The target is an HNH endonuclease from a Chloroflexota bacterium.

Target sequence: MSRISRKLRSRIAAQARYRCGYCQTQEIVSGIPLTVEHIKPIAHGGSDNEENIWLSCRLCNETKGTLEKFLDAKTGKVVPLFNPRTQLWGEHFTWDETAVIIAGKTAVGRATVAALSLNSELRVRSRAIWVEAGWHPPSGFDKKDEL

Starting nanobody, numbered sequentially rather than by an antibody scheme: QVQLVESGGGLVQAGGSLRLSCAASGNISKYDLMGWYRQTPGSQRELVATILRKSFDYAGNTNYVDSVKGRFTISGDNAKNTVYLQMSSLKPEDTAVYYCNLINLELVESGNYDYWGQGTQVTVSS

The two are predicted to dock like this:
């Protein structure tokens, strides 16, 4: 499998604000580098082109595997997984009031929560610790920089 | 042909528990998920829980409708092609006929609902 260029990876990392495209885990908080995420897996004919790649945490990457679709339990329909390159996270997901649960707002969001186990016990326990430490949820977009 | 046989239903008091089983026979290699559905008279079948077949042995990739989260647990046994639903803290609104089903993530919706068993009745008294 070919590696993407360092320039391309750096550009995508900045676009993703160093957060997993699915669960929003911050690289600096977890201490684990994000991995290259193929929207369409290479095994299914996906490319290394920019339109087919993003970043994800290792756990989301491994849990997703080669899945491209999943069942939405609420509607009973099979829908595509969330595409972090082309779709907005806040249109499909929200944090609950404690910031430890990712709730799906749409069929795509709910199917993605299920497919990637975004609220597994270990994930929820980790987020709870990060909230207590003041490191979670991510808030970089809403925070004004000091000059 | 694929056949699905549900069992384990019965009458139970509110707060009680039941364990449902669904054995699949035939060639199910093309199906990605096994799932439980339930139906009350006058309603459409609703999904209850699903499990990815490749993760039967890991307890991974499970999904539940909100009304059963924390009370129901889906699991499977690859050697027996069997899925289970452990139901606890049962409520009268859980009363329904429970069915299992096979899901191929690449098929159109109609293809995913071709194989239904006879179902198993769960009745929860107050």
């Amino acid at each position: 499998m070919s590696r993407i260029s360092r320039k391309l990876r750096s550009r995508i990392a900045a676009q993703a604000r160093y957060r997993c495209g699915y669960c929003q885990t911050q690289e600096i908080v977890s201490g684990i580098p994000l991995t290259v995420e193929h929207i369409k897996p290479i095994a299914h004919g996906g490319s290394d082109n920019e339109e087919n790649i993003w970043l994800s945490c290792r756990l989301c990457n491994e849990t997703k595997g080669t899945l491209e679709k999943f069942l939405d339990a609420k509607t009973g329909k099979v829908v595509p997984l969330f595409n972090p390159r082309t779709q907005l996270w806040g249109e499909h997901f929200t944090w609950d009031e404690t910031a430890v649960i990712i709730a799906g707002k749409t069929a795509v969001g709910r199917a993605t929560v299920a497919a990637l186990s975004l609220n597994s016990e270990l994930r929820v326990r980790s987020r709870a610790i990060w909230v207590e430490a003041g490191w979670h949820p991510p808030s970089g977009f809403d925070k004004k920089d000091e000059l | 042909q694929v056949q699905l046989v549900e069992s384990g239903g019965g009458l139970v008091q509110a707060g009680g528990s039941l364990r449902l089983s669904c054995a699949a026979s035939g060639n199910i290699s093309k199906y990605d998920l096994m799932g439980w559905y339930r139906q009350t008279p006058g309603s459409q079948r609703e999904l209850v829980a699903t499990i990815l077949r490749k993760s039967f042995d890991y307890a991974g990739n499970t999904n539940y409708v909100d009304s059963v989260k924390g009370r129901f647990t889906i699991s499977g046994d690859n050697a027996k092609n069997t899925v289970y639903l452990q139901m606890s803290s049962l409520k009268p609104e859980d009363t329904a006929v429970y069915y299992c089903n096979l899901i191929n993530l690449e098929l159109v919706e109609s293809g995913n609902y071709d194989y239904w068993g006879q179902g198993t009745q769960v009745t929860v008294s107050s």

All structures and binding outcomes here are predictions from computer models, not measurements.

## Candidate 1: N112F

Q: What does N112F, in the binder's CDR3, do to predicted affinity for the target?

A: It leaves it about the same. N112 only grazes target V78, and the larger phenylalanine finds no lasting partner. Elsewhere, binder N61 gains a backbone hydrogen bond with target S117 and binder N63 meets target A73, without evident benefit. The starting design stays.

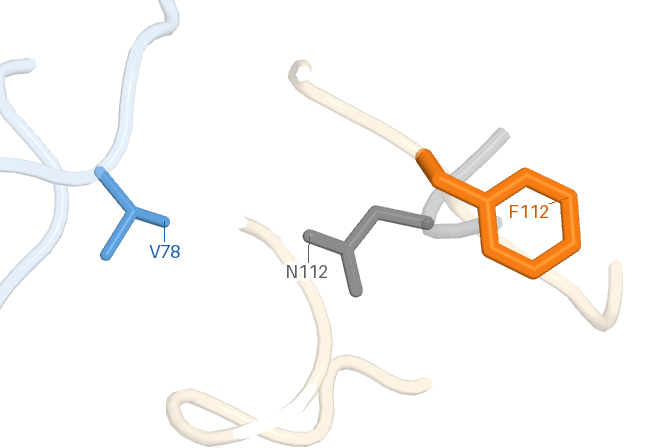
N112F near target V78, with the old side chain in gray, the new one in orange and target residues in blue. Throughout, dashed lines are the polar contacts of just the one model drawn; the text goes by what most predictions agree on, which may be fewer bonds.

## Candidate 2: L33M

Q: Does the L33M variant, altered in CDR1, lose affinity for the target?

A: No, predicted affinity is roughly preserved. L33 rests against target F70 and L71. Methionine keeps only F70, which binder N61 now touches too. This hydrophobic patch seems to tolerate either nonpolar side chain at position 33, and leucine is retained.

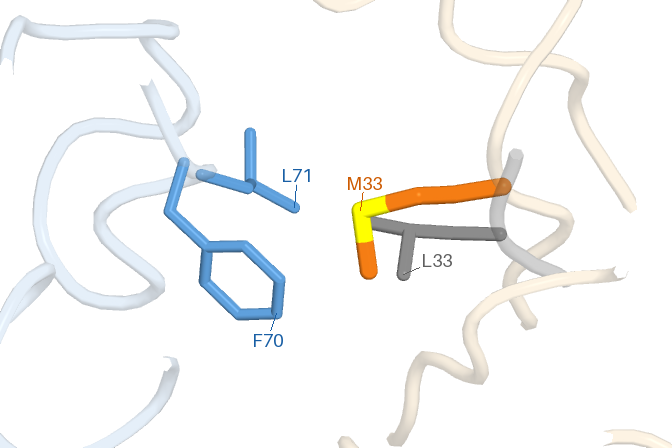
L33M beside target F70 and L71.

## Candidate 3: L105W

Q: Is L105W, in CDR3, positive, negative or null for affinity?

A: Strongly negative, according to the prediction. L105 lies against target F70 and V78, both hydrophobic strand residues. With tryptophan, the binder cannot be placed reliably on the target. The double ring may be too bulky for the site, although there are no dependable new contacts to confirm this. The mutation is dropped.

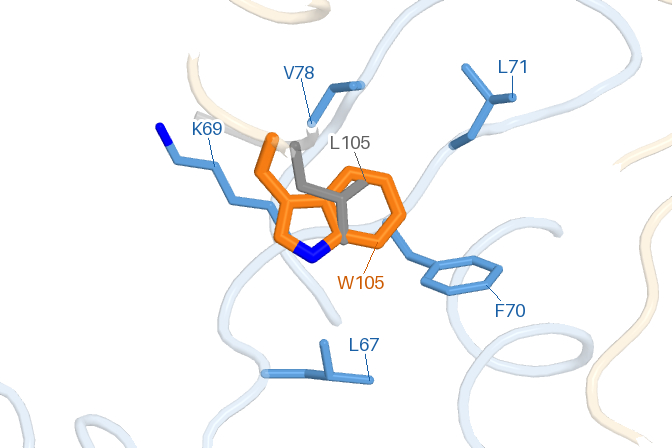
L105W with target L67, K69, F70, L71 and V78.

## Candidate 4: L105E

Q: How does L105E affect affinity?

A: It sharply reduces predicted affinity. Again, no trustworthy bound arrangement emerges. Putting a carboxylate where leucine meets target F70 and V78 would probably sacrifice hydrophobic contact and pull a charged group out of water, which is costly. L105 stays.

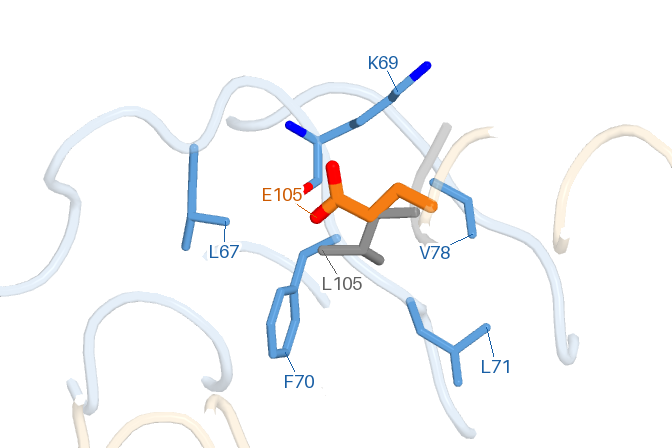
L105E with target L67, K69, F70, L71 and V78.

## Candidate 5: T50D

Q: Does T50D, in CDR2, cost the binder affinity?

A: Yes, modelled affinity falls. Both threonine and aspartate only brush target L71. Binder V108 gains contact with target V78, but binder E106 loses its salt bridge to target K69, and binder Y113 its hydrogen bond to the backbone of target G76. A charge beside the nonpolar L71 may unsettle the wider interface. T50 is kept.

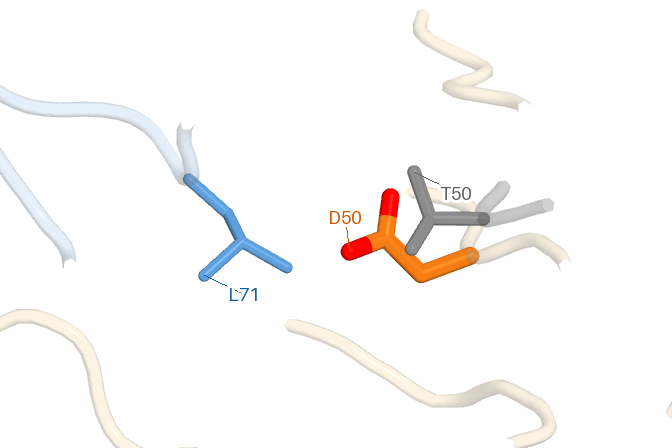
T50D next to target L71.

## Candidate 6: Y31N

Q: Would you rate Y31N, in CDR1, as positive, negative or null for affinity?

A: Positive, the prediction says. Tyrosine has no consistent partner, whereas asparagine hydrogen-bonds to target T66 and sits against L67. Its small amide, which can both donate and accept hydrogen bonds, plausibly fits this target loop better than a large ring does.

The binder also shifts on the target, giving up the salt bridge from its E106 to target K69 and the hydrogen bond from its Y113 to target G76. Y31N is carried forward as the best design so far.

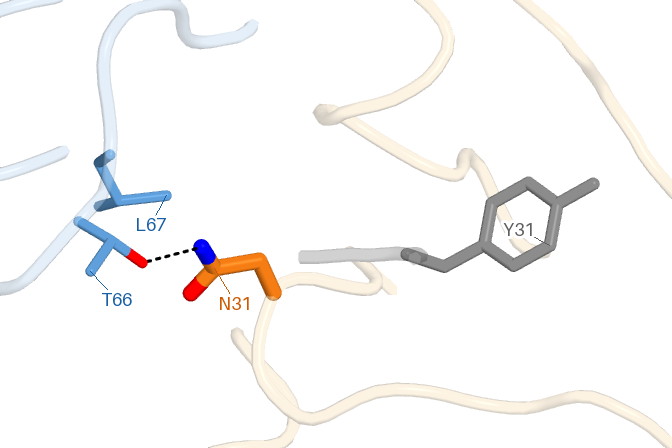
Y31N with target T66 and L67, the old binder superimposed on the new pose.

## Candidate 7: V108E

Q: What happens to affinity when V108E is added in CDR3?

A: Computed affinity hardly moves. In the best design so far, V108 leans on target K69, while glutamate only skims target K40 and K69, forming no salt bridge despite their opposite charge. Binder E106 gains a hydrogen bond to target H44, and binder L107 a backbone hydrogen bond with K69, for no net advantage. The mutation is not kept.

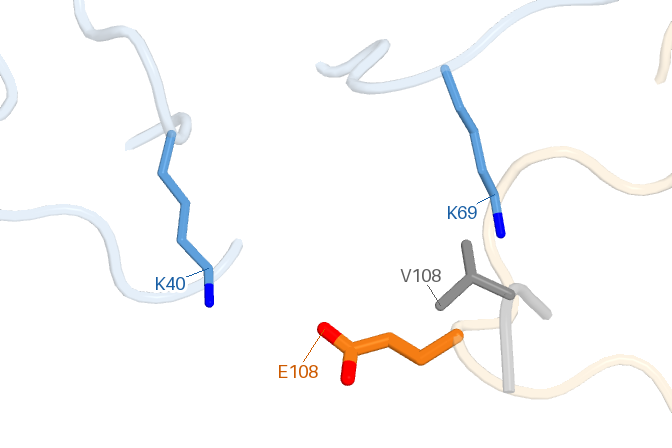
V108E near target K40 and K69.

## Candidate 8: L105M

Q: Does the L105M variant lose affinity?

A: Yes, it is predicted to bind more weakly. Methionine touches target F70 and V78 just as leucine does, so the contacts do not explain the loss. Together with the tryptophan and glutamate results, this suggests that the site prefers leucine's compact, branched shape as well as its nonpolar character. L105 remains.

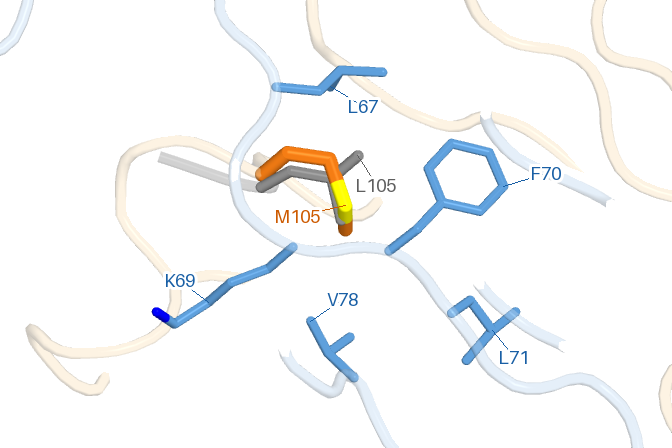
L105M with target L67, K69, F70, L71 and V78.

## Candidate 9: V108Y

Q: Is V108Y positive, negative or null for affinity?

A: Most likely null, going by the prediction. Valine's contact with target K69 dwindles to a light touch with tyrosine. An aromatic ring can lie along a lysine side chain, but it appears to find no such fit here. The best design so far is unchanged.

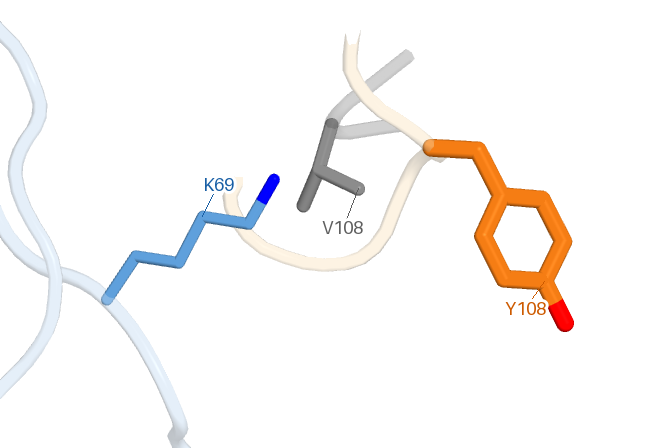
V108Y beside target K69.

## Candidate 10: V108N

Q: What does V108N do to affinity?

A: It leaves predicted affinity much as it is. Asparagine gives up valine's contact with target K69 and finds no stable replacement, while binder L105 reaches target L67 and binder E106 hydrogen-bonds to target H44. Since acidic, aromatic and amide side chains all fare like valine, position 108 seems permissive. V108 stays.

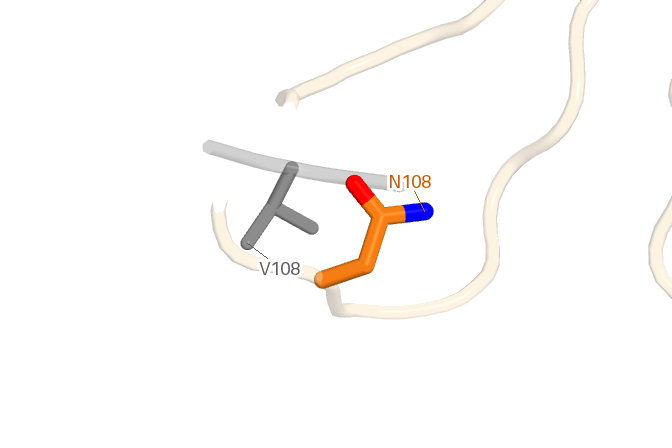
V108N, with the old binder superimposed on the new pose and no target residue near enough to draw.

## Candidate 11: N31T

Q: Is affinity lost with N31T?

A: No, it is expected to hold about steady. Threonine only grazes target T66, lacking asparagine's hydrogen bond there and its contact with target L67. A new hydrogen bond from binder E106 to target H44 may compensate, or a small polar side chain at position 31 may matter more than any particular bond. N31 is retained.

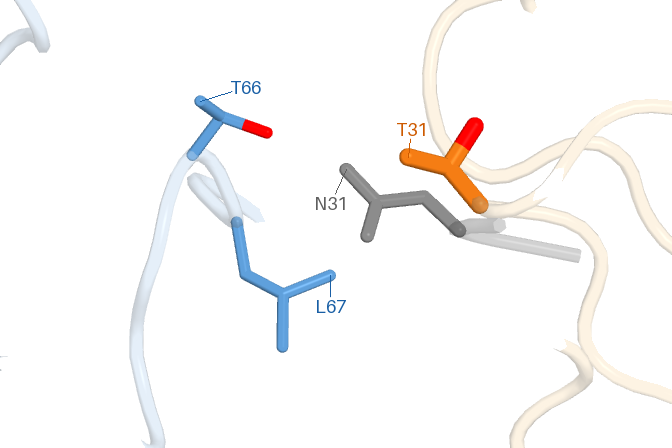
N31T with target T66 and L67.

## Candidate 12: N31R

Q: How does N31R rate for affinity: positive, negative or null?

A: Negative, as modelled. Arginine hydrogen-bonds to target H44 in place of asparagine's contacts with target T66 and L67. Both arginine and tyrosine fare worse than asparagine while threonine matches it, which suggests that large side chains fit poorly here. The mutation is discarded.

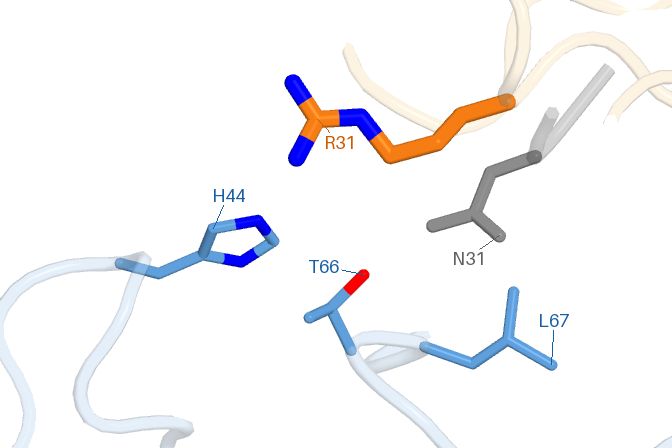
N31R with target H44, T66 and L67.

## Candidate 13: L52F

Q: What effect does L52F, in CDR2, have on affinity?

A: It lowers predicted affinity. Leucine rests on target F70, but phenylalanine settles against target L67 instead, and binder N31 loses its hydrogen bond to target T66. The larger, rigid ring may crowd the loop that N31 engages. L52 is kept.

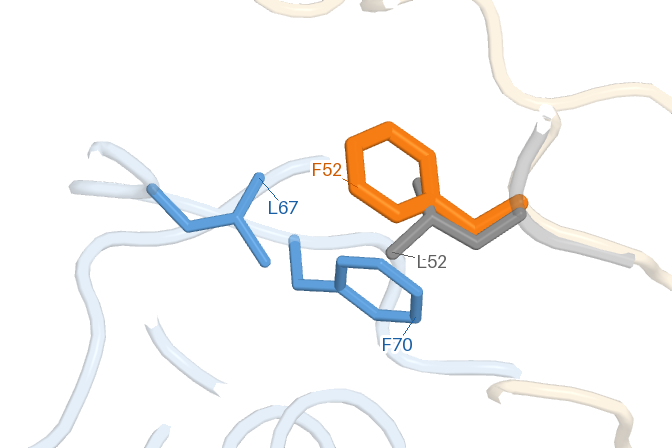
L52F near target L67 and F70.

## Candidate 14: E106D

Q: Does the E106D variant, altered in CDR3, lose affinity?

A: No, it gains predicted affinity. Both acids make only glancing contact with target H44 and T66, so the contacts leave the gain unexplained. Aspartate is one carbon shorter and may hold the same charge more comfortably beside these polar loop residues. E106D joins Y31N in the best design so far.

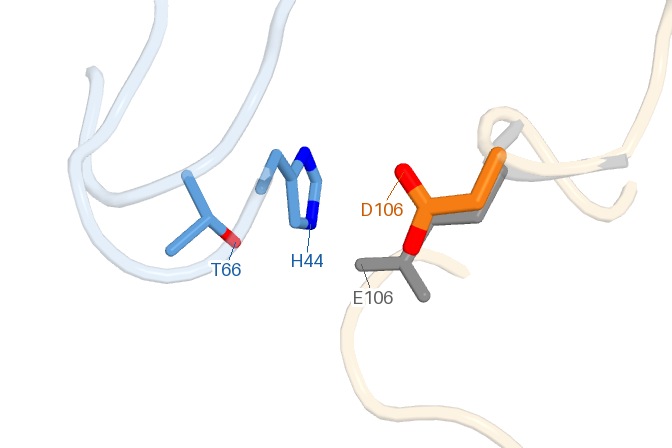
E106D beside target H44 and T66.

## Candidate 15: D106K

Q: Would you call D106K positive, negative or null for affinity?

A: Strongly negative in the prediction. Lysine lies against target H44 and hydrogen-bonds to it, where aspartate merely brushes H44 and T66. However, binder K54 loses its hydrogen bond to the backbone of target K64. The greater length or reversed charge may disturb how the binder sits, outweighing the closer local contact. D106 stays.

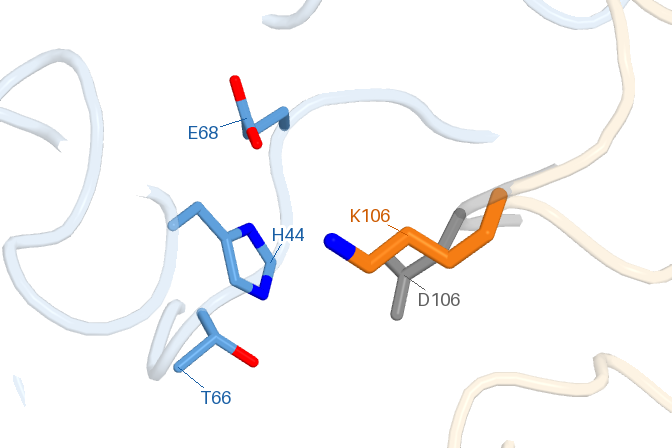
D106K with target H44, T66 and E68.

## Candidate 16: D106I

Q: What does D106I do to affinity?

A: It greatly reduces computed affinity. Of aspartate's light contacts with target H44 and T66, isoleucine keeps only the first. Binder N31 loses its hold on target T66 and L67, and binder K54 its hydrogen bond to the backbone of target T63. A branched, nonpolar side chain probably disrupts this largely polar region. The mutation is not carried forward.

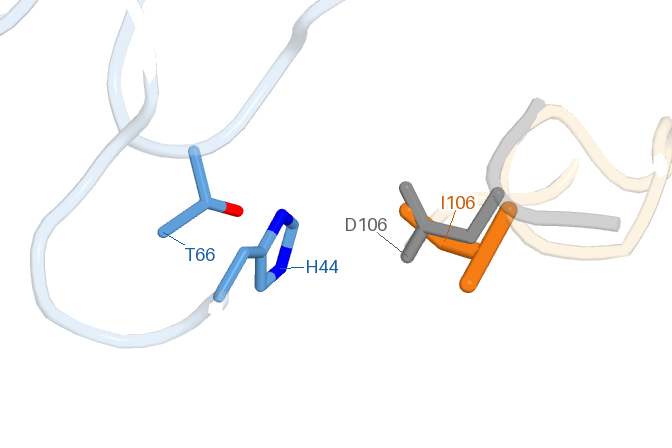
D106I beside target H44 and T66.

## What this target wants from a binder

The best design overall carries Y31N and E106D. It is predicted to bind far better than the starting nanobody, with moderate confidence in the modelled interface.

Final sequence: QVQLVESGGGLVQAGGSLRLSCAASGNISKNDLMGWYRQTPGSQRELVATILRKSFDYAGNTNYVDSVKGRFTISGDNAKNTVYLQMSSLKPEDTAVYYCNLINLDLVESGNYDYWGQGTQVTVSS

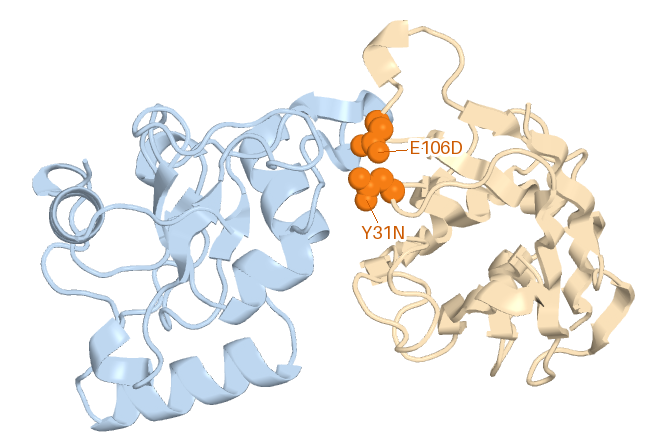
The whole final complex, with the target in pale blue, the binder in pale orange and the side chains changed by Y31N and E106D as orange spheres.

The predictions favor hydrophobic cover over the target's strands. Binder L33 meets target F70 and L71, binder L105 meets F70 and V78, and binder I103 and V108 also rest on V78. Leucine is the best residue tried at 105, whereas 33 accepts methionine and 108 tolerates varied chemistry.

Near target H44, T66 and L67, the predictions favor compact side chains on the binder: asparagine or threonine at 31, aspartate at 106, and leucine at 52, which lies against L67 in the final model.

Other contacts complete the interface, though no mutation tests their importance. Binder K54 hydrogen-bonds to the target backbone at T63 and K64, and binder N61 does so at A115. Binder N63 touches target A114, and binder E109 touches target K69.

The binder changes to avoid, according to the predictions, are above all tryptophan or glutamate at 105 and lysine or isoleucine at 106, followed by methionine at 105, large side chains at 31, phenylalanine at 52 and aspartate at 50.